The surface this binder covers on LptE, an LPS assembly lipoprotein from Azospirillaceae, is mostly helical. Tyrosines, methionines and valines offer hydrophobic footholds among charged and polar side chains, and a loop and a strand complete the site. All structures and binding outcomes here are computed estimates, untested in the lab.

The target sequence: MSSSNGIPTASARRLAARAATGLLLLAGPLALSACGFHTVYGSHTAQDGKPTTEAQLSTVSIDIIPDRVGQMLRNNLIDRFYRDTGRPAKPVYRLSVALRSTKENLGIQKDATATRARLHVMADYQLIDVKTSKTLYRTSSRSIISYDISEAQYSTMVAEQDAYDRALTEVAEEITARLALYFDRGPEKPADKPGEKPVVLPPAQ

The starting design, a 72-residue minibinder: KFSPRLQRVLQQGSRLKQRQKRQQRRDARRGQPNPQREREQRRQLQQLIRRLRPQLPPDDQFWVDQYWDRLQ

The predicted pose of the binder on its target:
């Protein structure tokens, strides 16, 4: 079972096969949900002159988000927006994010030591048209992660790092999903312009 | 995950804090909490962190700051 230098081929293959099968089964419903917008006509639309949602995300520049937590979020967003491309040389859109994170100590013992903490991460963000400087879409996302605190300082620091990683991953995923949905459904139609698609519908399914 | 230097800082801080807790328990057992000693103990830990922090990479400095905030 335990090869010290790597995955034992026989055991790892079965575990990897089960993980791959489970991932494939989970990806199927997610792909239908995400690919539902392009299942039949998504790629045709891209070929027929409309950019894919992935291509539109790659045209979004991401403003600097202050502080270390902001850097962590921005890096998460960069990895998602520019996966197959580089940063845009001439961005069409700009994403502005106001990020706050706070920690709350919980489970206070008689000697004033906390036994748990709760990390709150809140992002208020807007998609801005670079040419007009108008806000096209604005909303917020939040993540709340609780973790254990102990006298074992190293394990507590690991738990805190994991909490930040999880919280910022959740926020980055939601931002990405909401912008993708916004692009897929089209911008909000101004009154008086016939033929344009309706803008943002309520958050996805 | 954490650098070896950060791990050493956490170990040094943990050992100092453990000594401080033993002293605080001795004071409490005598029924005489000592606020001056507790302030000096906080300063001691702060000075240790302040001395060691610049020796760390920026990412590790962030985590040391979280550690220090938690101890206050």
């Amino acid at each position: 079972m335990s090869s010290s230098n790597g995955i034992p081929t026989a055991s790892a293959r079965r575990l990897a096969a089960r993980a791959a099968t489970g991932l494939l089964l989970l990806a199927g419903p997610l792909a239908l949900s995400a690919c539902g917008f392009h299942t039949v006509y998504g790629s045709h639309t891209a070929q027929d002159g409309k950019p894919t949602t992935e291509a539109q995300l790659s045209t979004v520049s991401i403003d600097i988000i202050p502080d270390r937590v902001g850097q962590m979020l921005r890096n998460n967003l960069i990895d998602r927006f520019y996966r197959d491309t580089g940063r845009p040389a001439k961005p069409v859109y700009r994403l502005s994010v106001a990020l706050r994170s706070t920690k709350e100590n919980l489970g206070i013992q008689k000697d004033a030591t906390a036994t748990r903490a709760r990390l709150h991460v809140m992002a208020d963000y807007q998609l801005i048209d670079v040419k007009t400087s108008k806000t096209l879409y604005r909303t917020s996302s939040r993540s709340i992660i609780s973790y254990d605190i102990s006298e074992a300082q190293y394990s507590t620091m690991v738990a805190e790092q994991d909490a930040y990683d999880r919280a910022l991953t959740e926020v980055a995923e939601e931002i990405t999903a909401r912008l993708a949905l916004y692009f897929d459904r089209g911008p909000e139609k101004p009154a008086d312009k016939p033929g344009e698609k309706p803008v943002v519908l309520p958050p996805a399914q | 995950k954490f650098s070896p230097r950060l791990q050493r800082v956490l170990q040094q801080g943990s050992r100092l804090k453990q000594r401080q807790k033993r002293q605080q328990r001795r004071d409490a057992r005598r029924g005489q909490p000592n606020p001056q000693r507790e302030r000096e103990q906080r300063r001691q830990l702060q000075q240790l962190i302040r001395r060691l922090r610049p020796q760390l990479p920026p990412d590790d400095q962030f985590w040391v700051d979280q550690y220090w905030d938690r101890l206050q």

The site takes in target residues R68, V69, Q71, M72 and K103, plus much of the stretch from E151 to Y164. Below, residues belong to the binder unless marked as the target's. Each candidate is built from, and compared with, the best design so far.

## Tyrosine at position 2

F2 sits in the binder's N-terminal loop. The starting design has no reliably modelled placement on the target, so its contacts are unknown. What should we expect from F2→Y? Probably diminished binding, the prediction says. The candidate is just as hard to place, leaving the cost of the added hydroxyl unexplained.

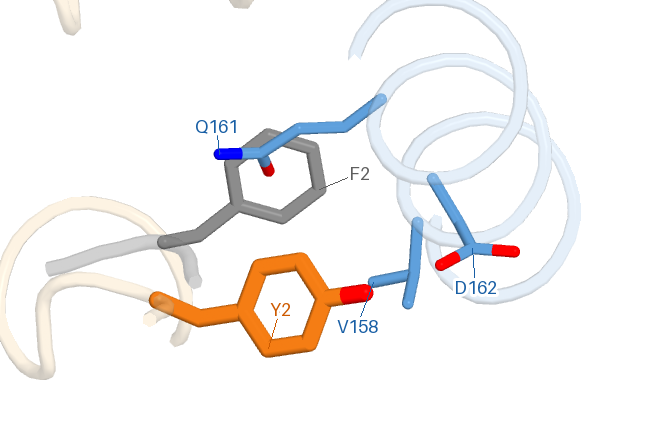
F2→Y beside target V158, Q161 and D162, with the old side chain gray, the new one orange and the target's residues blue. Only one of the repeated predictions is pictured each time, with dashes for its possible hydrogen bonds; the discussion ignores those that don't recur across predictions.

## Valine at position 62

F62→V trades a ring in helix 3 for a small, branched side chain. Is predicted binding weaker or stronger? Weaker. Valine generally suits helices poorly, which may contribute, but there are no dependable contacts to inspect.

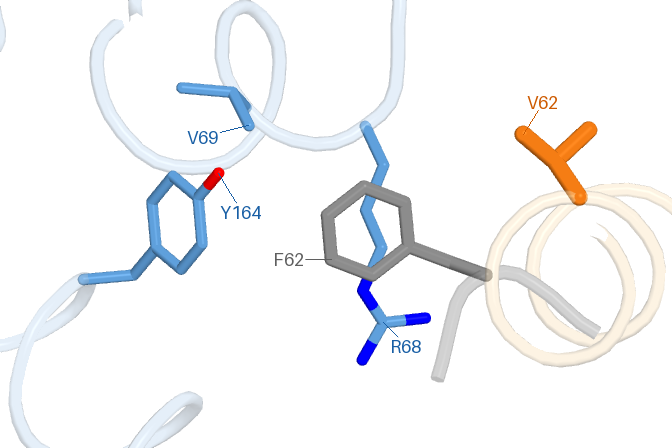
F62→V with target R68, V69 and Y164.

## Aspartate at position 62

Does a negative charge at the same spot, F62→D, give the target a stronger partner? No, a weaker one is predicted, again without a clear placement. Valine and aspartate both remove a broad hydrophobic face, which may be their shared problem.

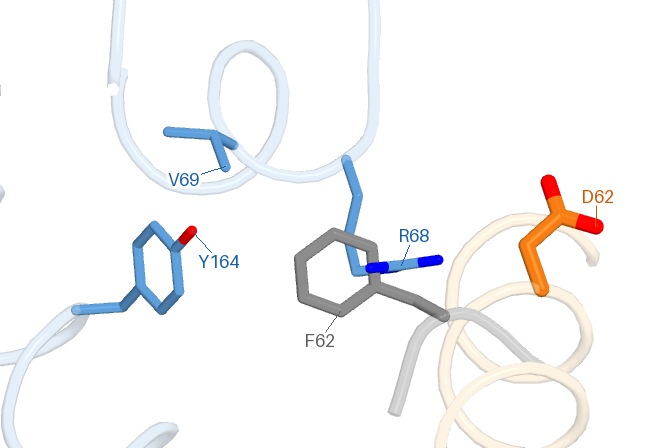
F62→D with target R68, V69 and Y164.

## Asparagine at position 67

Y67→N replaces another helix 3 ring with a short amide. Does computed binding go up, down or stay flat? Down. Lost hydrophobic surface is a plausible cause, though the complex is too uncertain to show it.

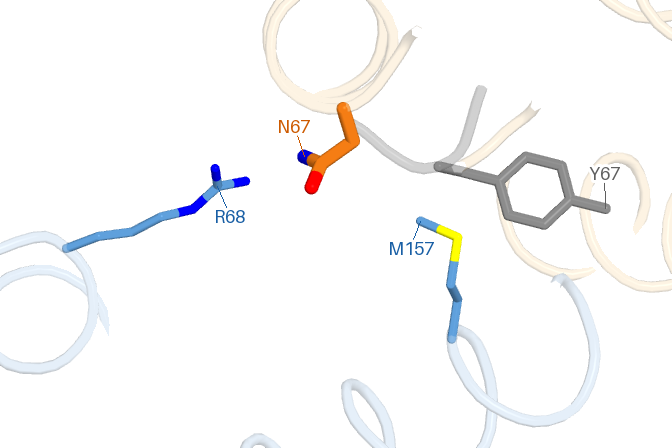
Y67→N near target R68 and M157.

## Leucine at 2, tryptophan at 66

F2→L takes a ring from the loop while Q66→W adds one to helix 3. Does the pair favor or disfavor binding? It is predicted to disfavor it. With simultaneous edits and no settled arrangement, neither can be singled out.

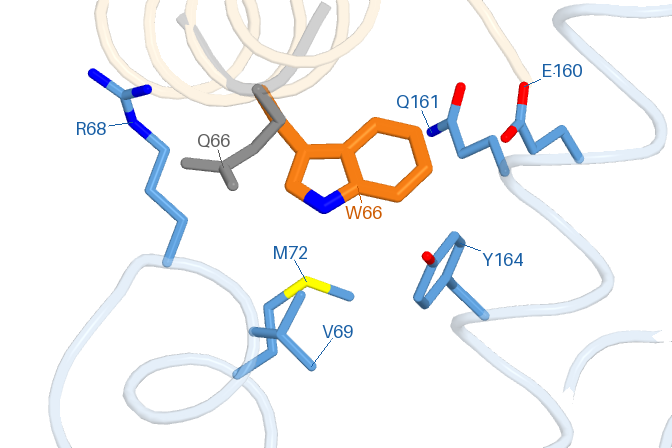
Q66→W among target residues including R68, E160 and Y164.

## Asparagine at position 63

What happens if W63→N shrinks the bulky tryptophan in helix 3? Predicted binding decreases. No trustworthy contacts explain why, and the starting sequence remains the best design so far.

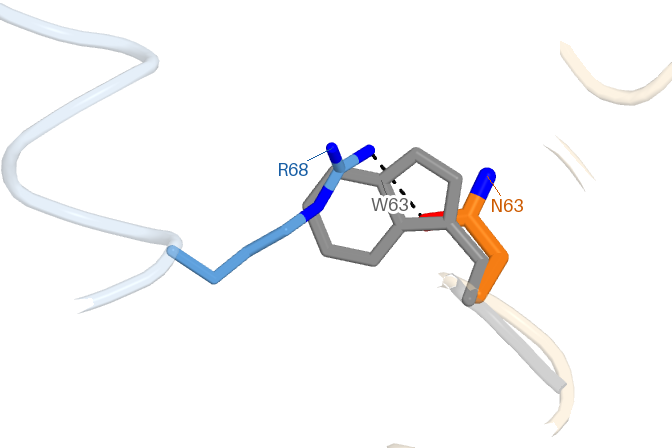
W63→N near target R68.

## Glycine at 1, asparagine at 70

K1→G and R70→N remove long, positive side chains from the N-terminus and helix 3, neither with known contacts. What is the expected outcome? Probably much improved binding.

The binder now takes a well-defined position. The G1 backbone hydrogen-bonds to target Q161, and N70 to target K103 and E160. An amide can both accept and donate hydrogen bonds, so it may suit this lysine and glutamate better than arginine, which the lysine would repel. The edits are not tested separately, so they share the credit, and both carry forward.

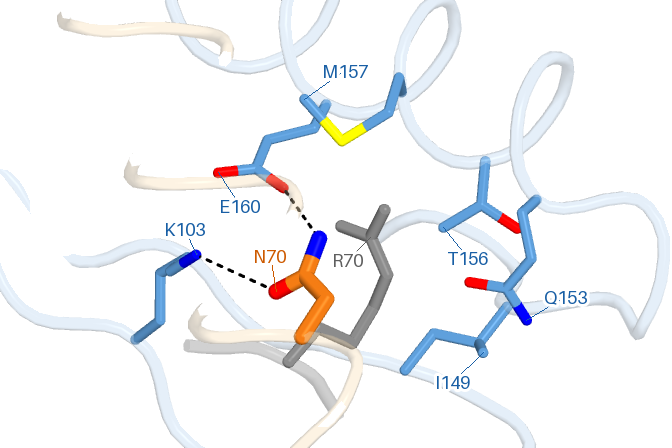
R70→N among target residues including K103, M157 and E160.

## Leucine at position 2

F2 now nestles against target Y154, M157, V158 and Q161. Is the binder weaker or stronger with F2→L alone? Far weaker, by prediction.

Leucine reaches the same residues, but G1 loses its hydrogen bond, and L10 and Q11 leave target Y154. New packing by L10, F62 and W63 does not compensate. The flat ring may hold this end of the binder at a better angle.

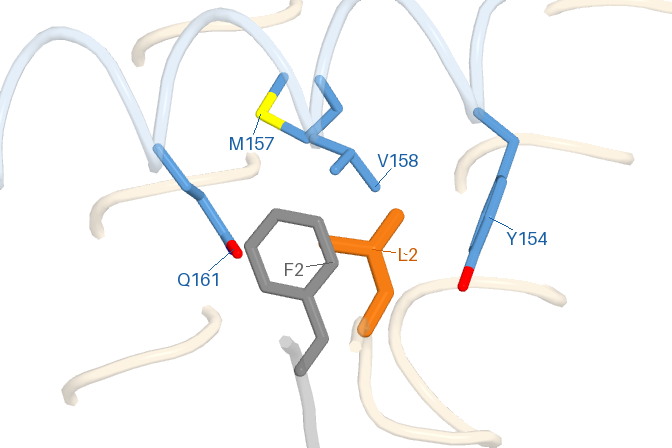
F2→L against target Y154, M157, V158 and Q161.

## Serine at 10, phenylalanine at 71

L10 in helix 1 rests on target Y154, and L71 in helix 3 on target Q153. Do L10→S and L71→F make a stronger partner? No, a much weaker one is predicted.

The binder shifts. S10 meets target Q153, F71 reaches target T113 and I149, and K21 forms a salt bridge with target E151, while G1 and Q66 lose their hydrogen bonds. Either less hydrophobic bulk at 10 or more at 71 could drive the move.

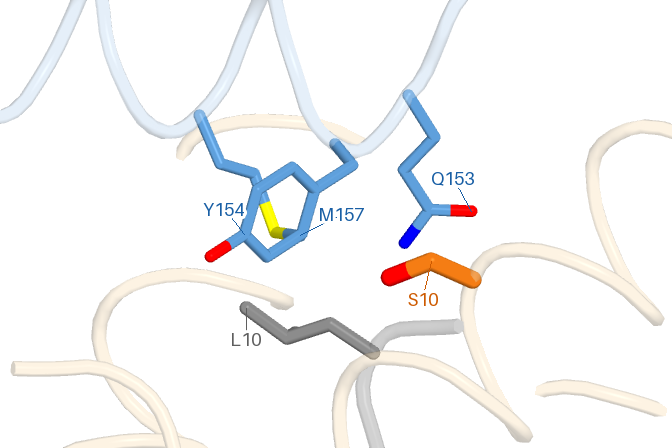
L10→S with target Q153, Y154 and M157.

## Alanine at 14, leucine at 62

S14 in helix 1 grazes target Q153 and Y154, while F62 lies against target R68 and V69. With S14→A and F62→L, is modelled binding up, down or flat? Sharply down, and the binder no longer settles into a clear position. The missing hydroxyl, the missing ring or both may be responsible.

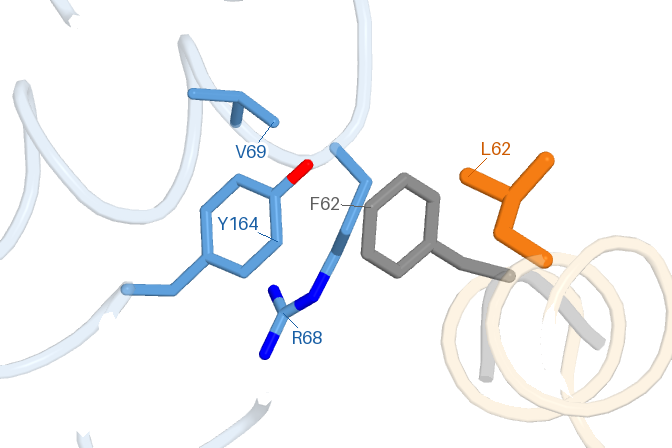
F62→L with target R68, V69 and Y164.

## Asparagine at 21, leucine at 62

Here F62→L comes with K21→N, at a helix 1 position that only brushes target Q153. Does this combination favor binding? It strongly disfavors it in the prediction, and the placement again becomes uncertain. Suspicion falls on the shared F62→L, since a ring can lie flat along an arginine, but that edit is never tried alone.

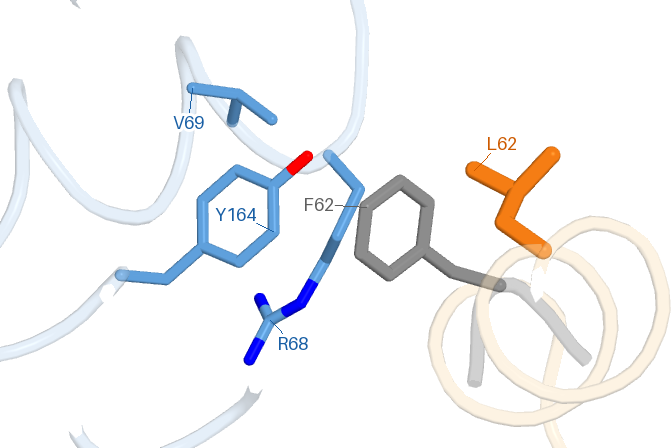
F62→L in the candidate that also carries K21→N, with target R68, V69 and Y164.

## Glutamine at position 67

Y67 leans on target M157. What happens to binding with Y67→Q? It is predicted to decrease steeply, and no reliable complex emerges. Methionine packs well against aromatic rings, and a flexible polar amide is probably a poor substitute.

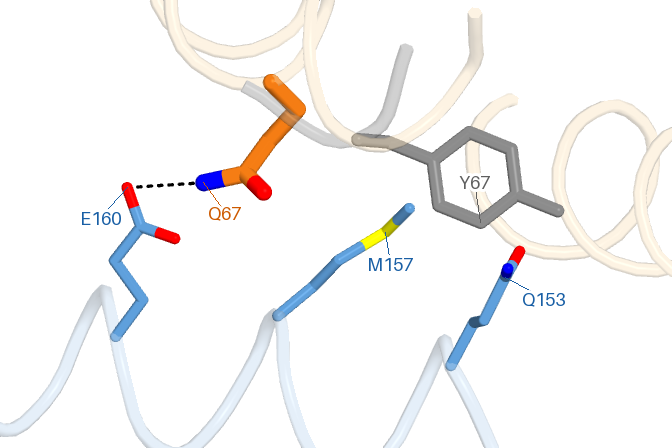
Y67→Q with target Q153, M157 and E160.

## Valine at 2, methionine at 66

F2 covers the patch around target M157, and Q66 hydrogen-bonds to target K103. What should we expect from F2→V with Q66→M? Greatly diminished binding is the prediction.

V2 keeps target Y154 and M157 but misses target V158 and Q161. M66 gives up the hydrogen bond and touches target Y164, while D59 stops packing against target R68. Shorter reach and a lost polar partner could each contribute.

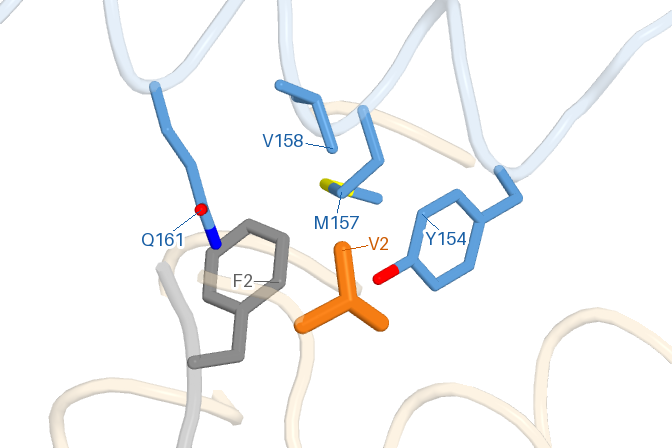
F2→V with target Y154, M157, V158 and Q161.

## Leucine at 1, tryptophan at 11

G1 bonds through its backbone to target Q161, and Q11 in helix 1 sits against target Y154. Weaker or stronger with G1→L and Q11→W? Much weaker, as computed, with no dependable placement. Both edits add bulk, so crowding is possible at either site.

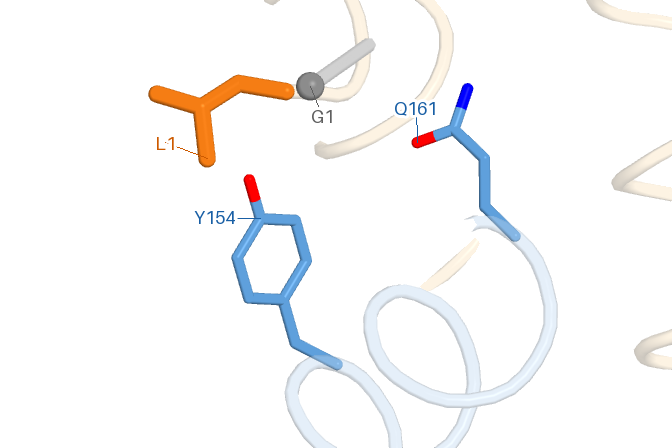
G1→L near target Y154 and Q161.

## Threonine at position 67

Y67→T keeps a hydroxyl but removes the ring resting on target M157. Does predicted binding go up, down or stay flat? Far down, and the binder's position becomes unclear. As with asparagine and glutamine, a polar group apparently cannot stand in for the ring.

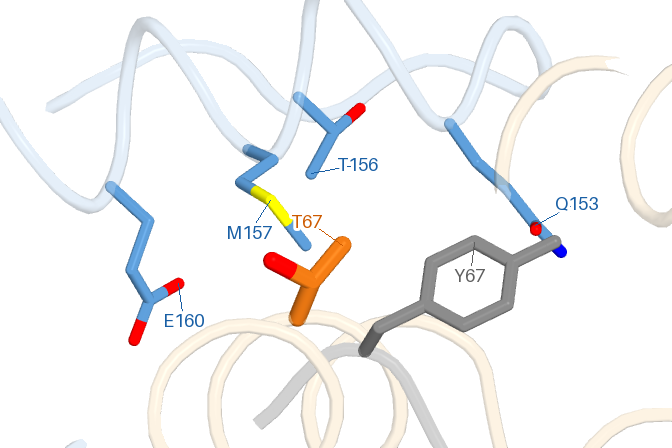
Y67→T with target Q153, T156, M157 and E160.

## Leucine at position 21

K21 makes only glancing contact with target Q153. Does K21→L favor or disfavor binding? It is predicted to favor it, and the edit joins the best design so far.

L21 hardly touches that glutamine either, but S14 gains a hydrogen bond to the backbone of target Y154, and Y67 now meets target Q153. The benefit looks indirect: leucine may steady helix 1, or removing the charge may let it sit better.

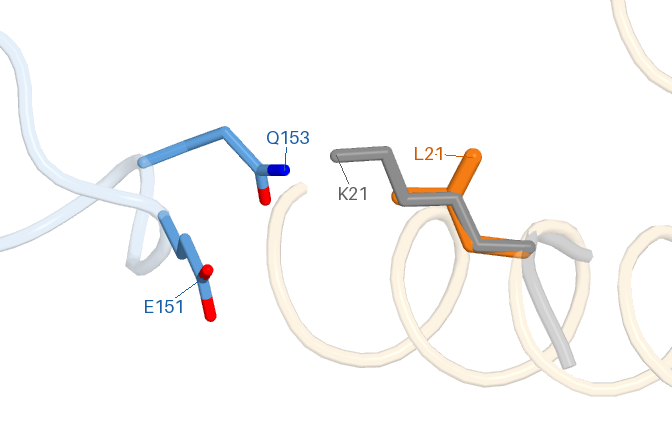
K21→L near target E151 and Q153.

## Phenylalanine at position 67

Y67 now contacts target Q153 and M157. What happens when Y67→F removes just its hydroxyl? Predicted binding increases, and this edit also carries forward.

F67 keeps the same partners, while L10 adds packing against target M157, and S14 against target Q153 and Y154. Taken with the polar replacements, this suggests that the ring is the useful part, and that dropping the hydroxyl allows a snugger fit nearby.

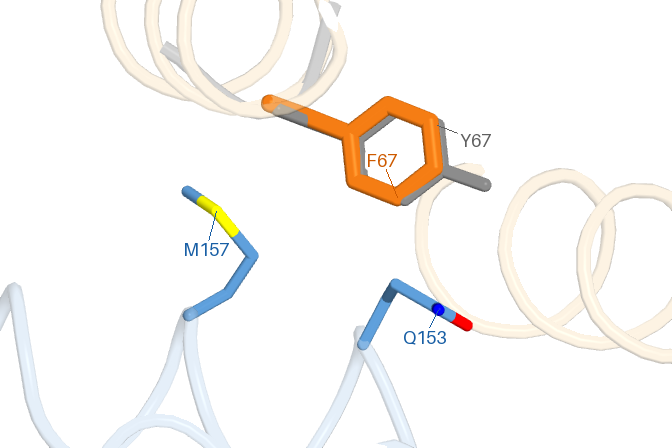
Y67→F with target Q153 and M157.

## Tyrosine at position 66

Q66 still hydrogen-bonds to target K103. If we introduce Q66→Y, what happens to binding? The prediction falls sharply, so glutamine stays.

Y66 hydrogen-bonds to target E160 and packs against target E160 and Y164. However, the link to target K103 disappears, and S14 loses its hydrogen bonding and packing with target Q153. The ring seems to gain local contacts at the expense of helix 1.

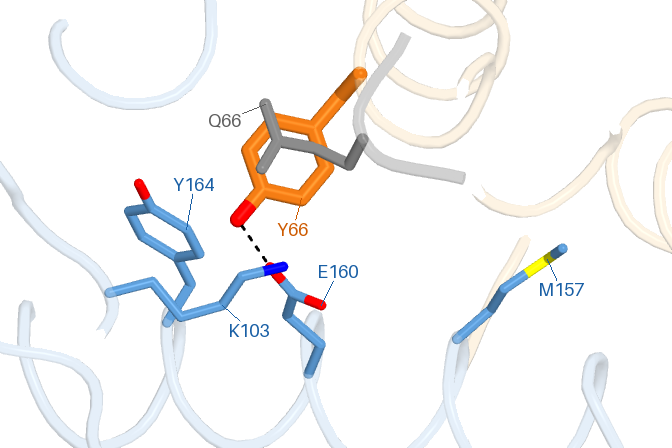
Q66→Y with target K103, M157, E160 and Y164.

## What this surface wants

The best design overall combines K1→G, K21→L, Y67→F and R70→N. It is predicted to bind far better than the start, with a confidently modelled interface.

Its sequence: GFSPRLQRVLQQGSRLKQRQLRQQRRDARRGQPNPQREREQRRQLQQLIRRLRPQLPPDDQFWVDQFWDNLQ

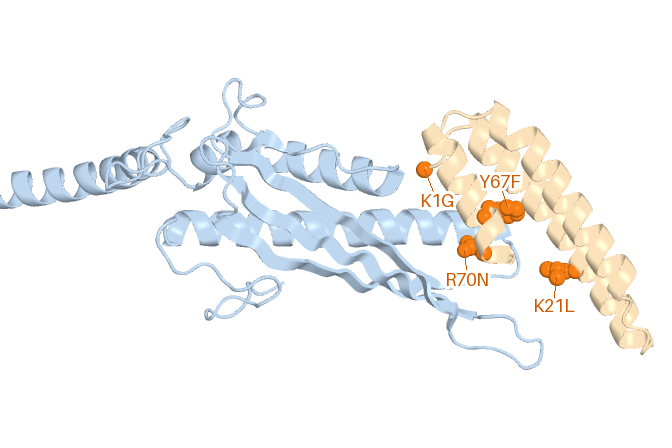
The whole final complex, with the target pale blue, the binder pale orange and the side chains that differ from the start as orange spheres.

The predictions favor an aromatic cluster around target M157: phenylalanine at 2 and 67 and tryptophan at 63, joined by leucine at 10. Alongside it, F62 covers target R68 and V69, and D59 forms a salt bridge with that arginine.

Around this core, the favored contacts are polar. Amides at 66 and 70 engage target K103, with N70 also reaching target E160, and the G1 backbone bonds to target Q161. On helix 1, Q7 and Q11 rest on target Y154, the small S14 bonds to target Q153 and Y154, and Q18 and R25 hold target E151. These helix 1 roles come from the modelled structure and have no single-edit test. At the rim, position 21 does better with leucine than lysine.

The predictions argue against removing the rings at 2, 62, 63 and 67, against a ring hydroxyl at 2 or 67, and against a bulky aromatic at 66. New contacts alone are not enough: the favored design keeps the N-terminal loop, helix 1 and helix 3 seated together.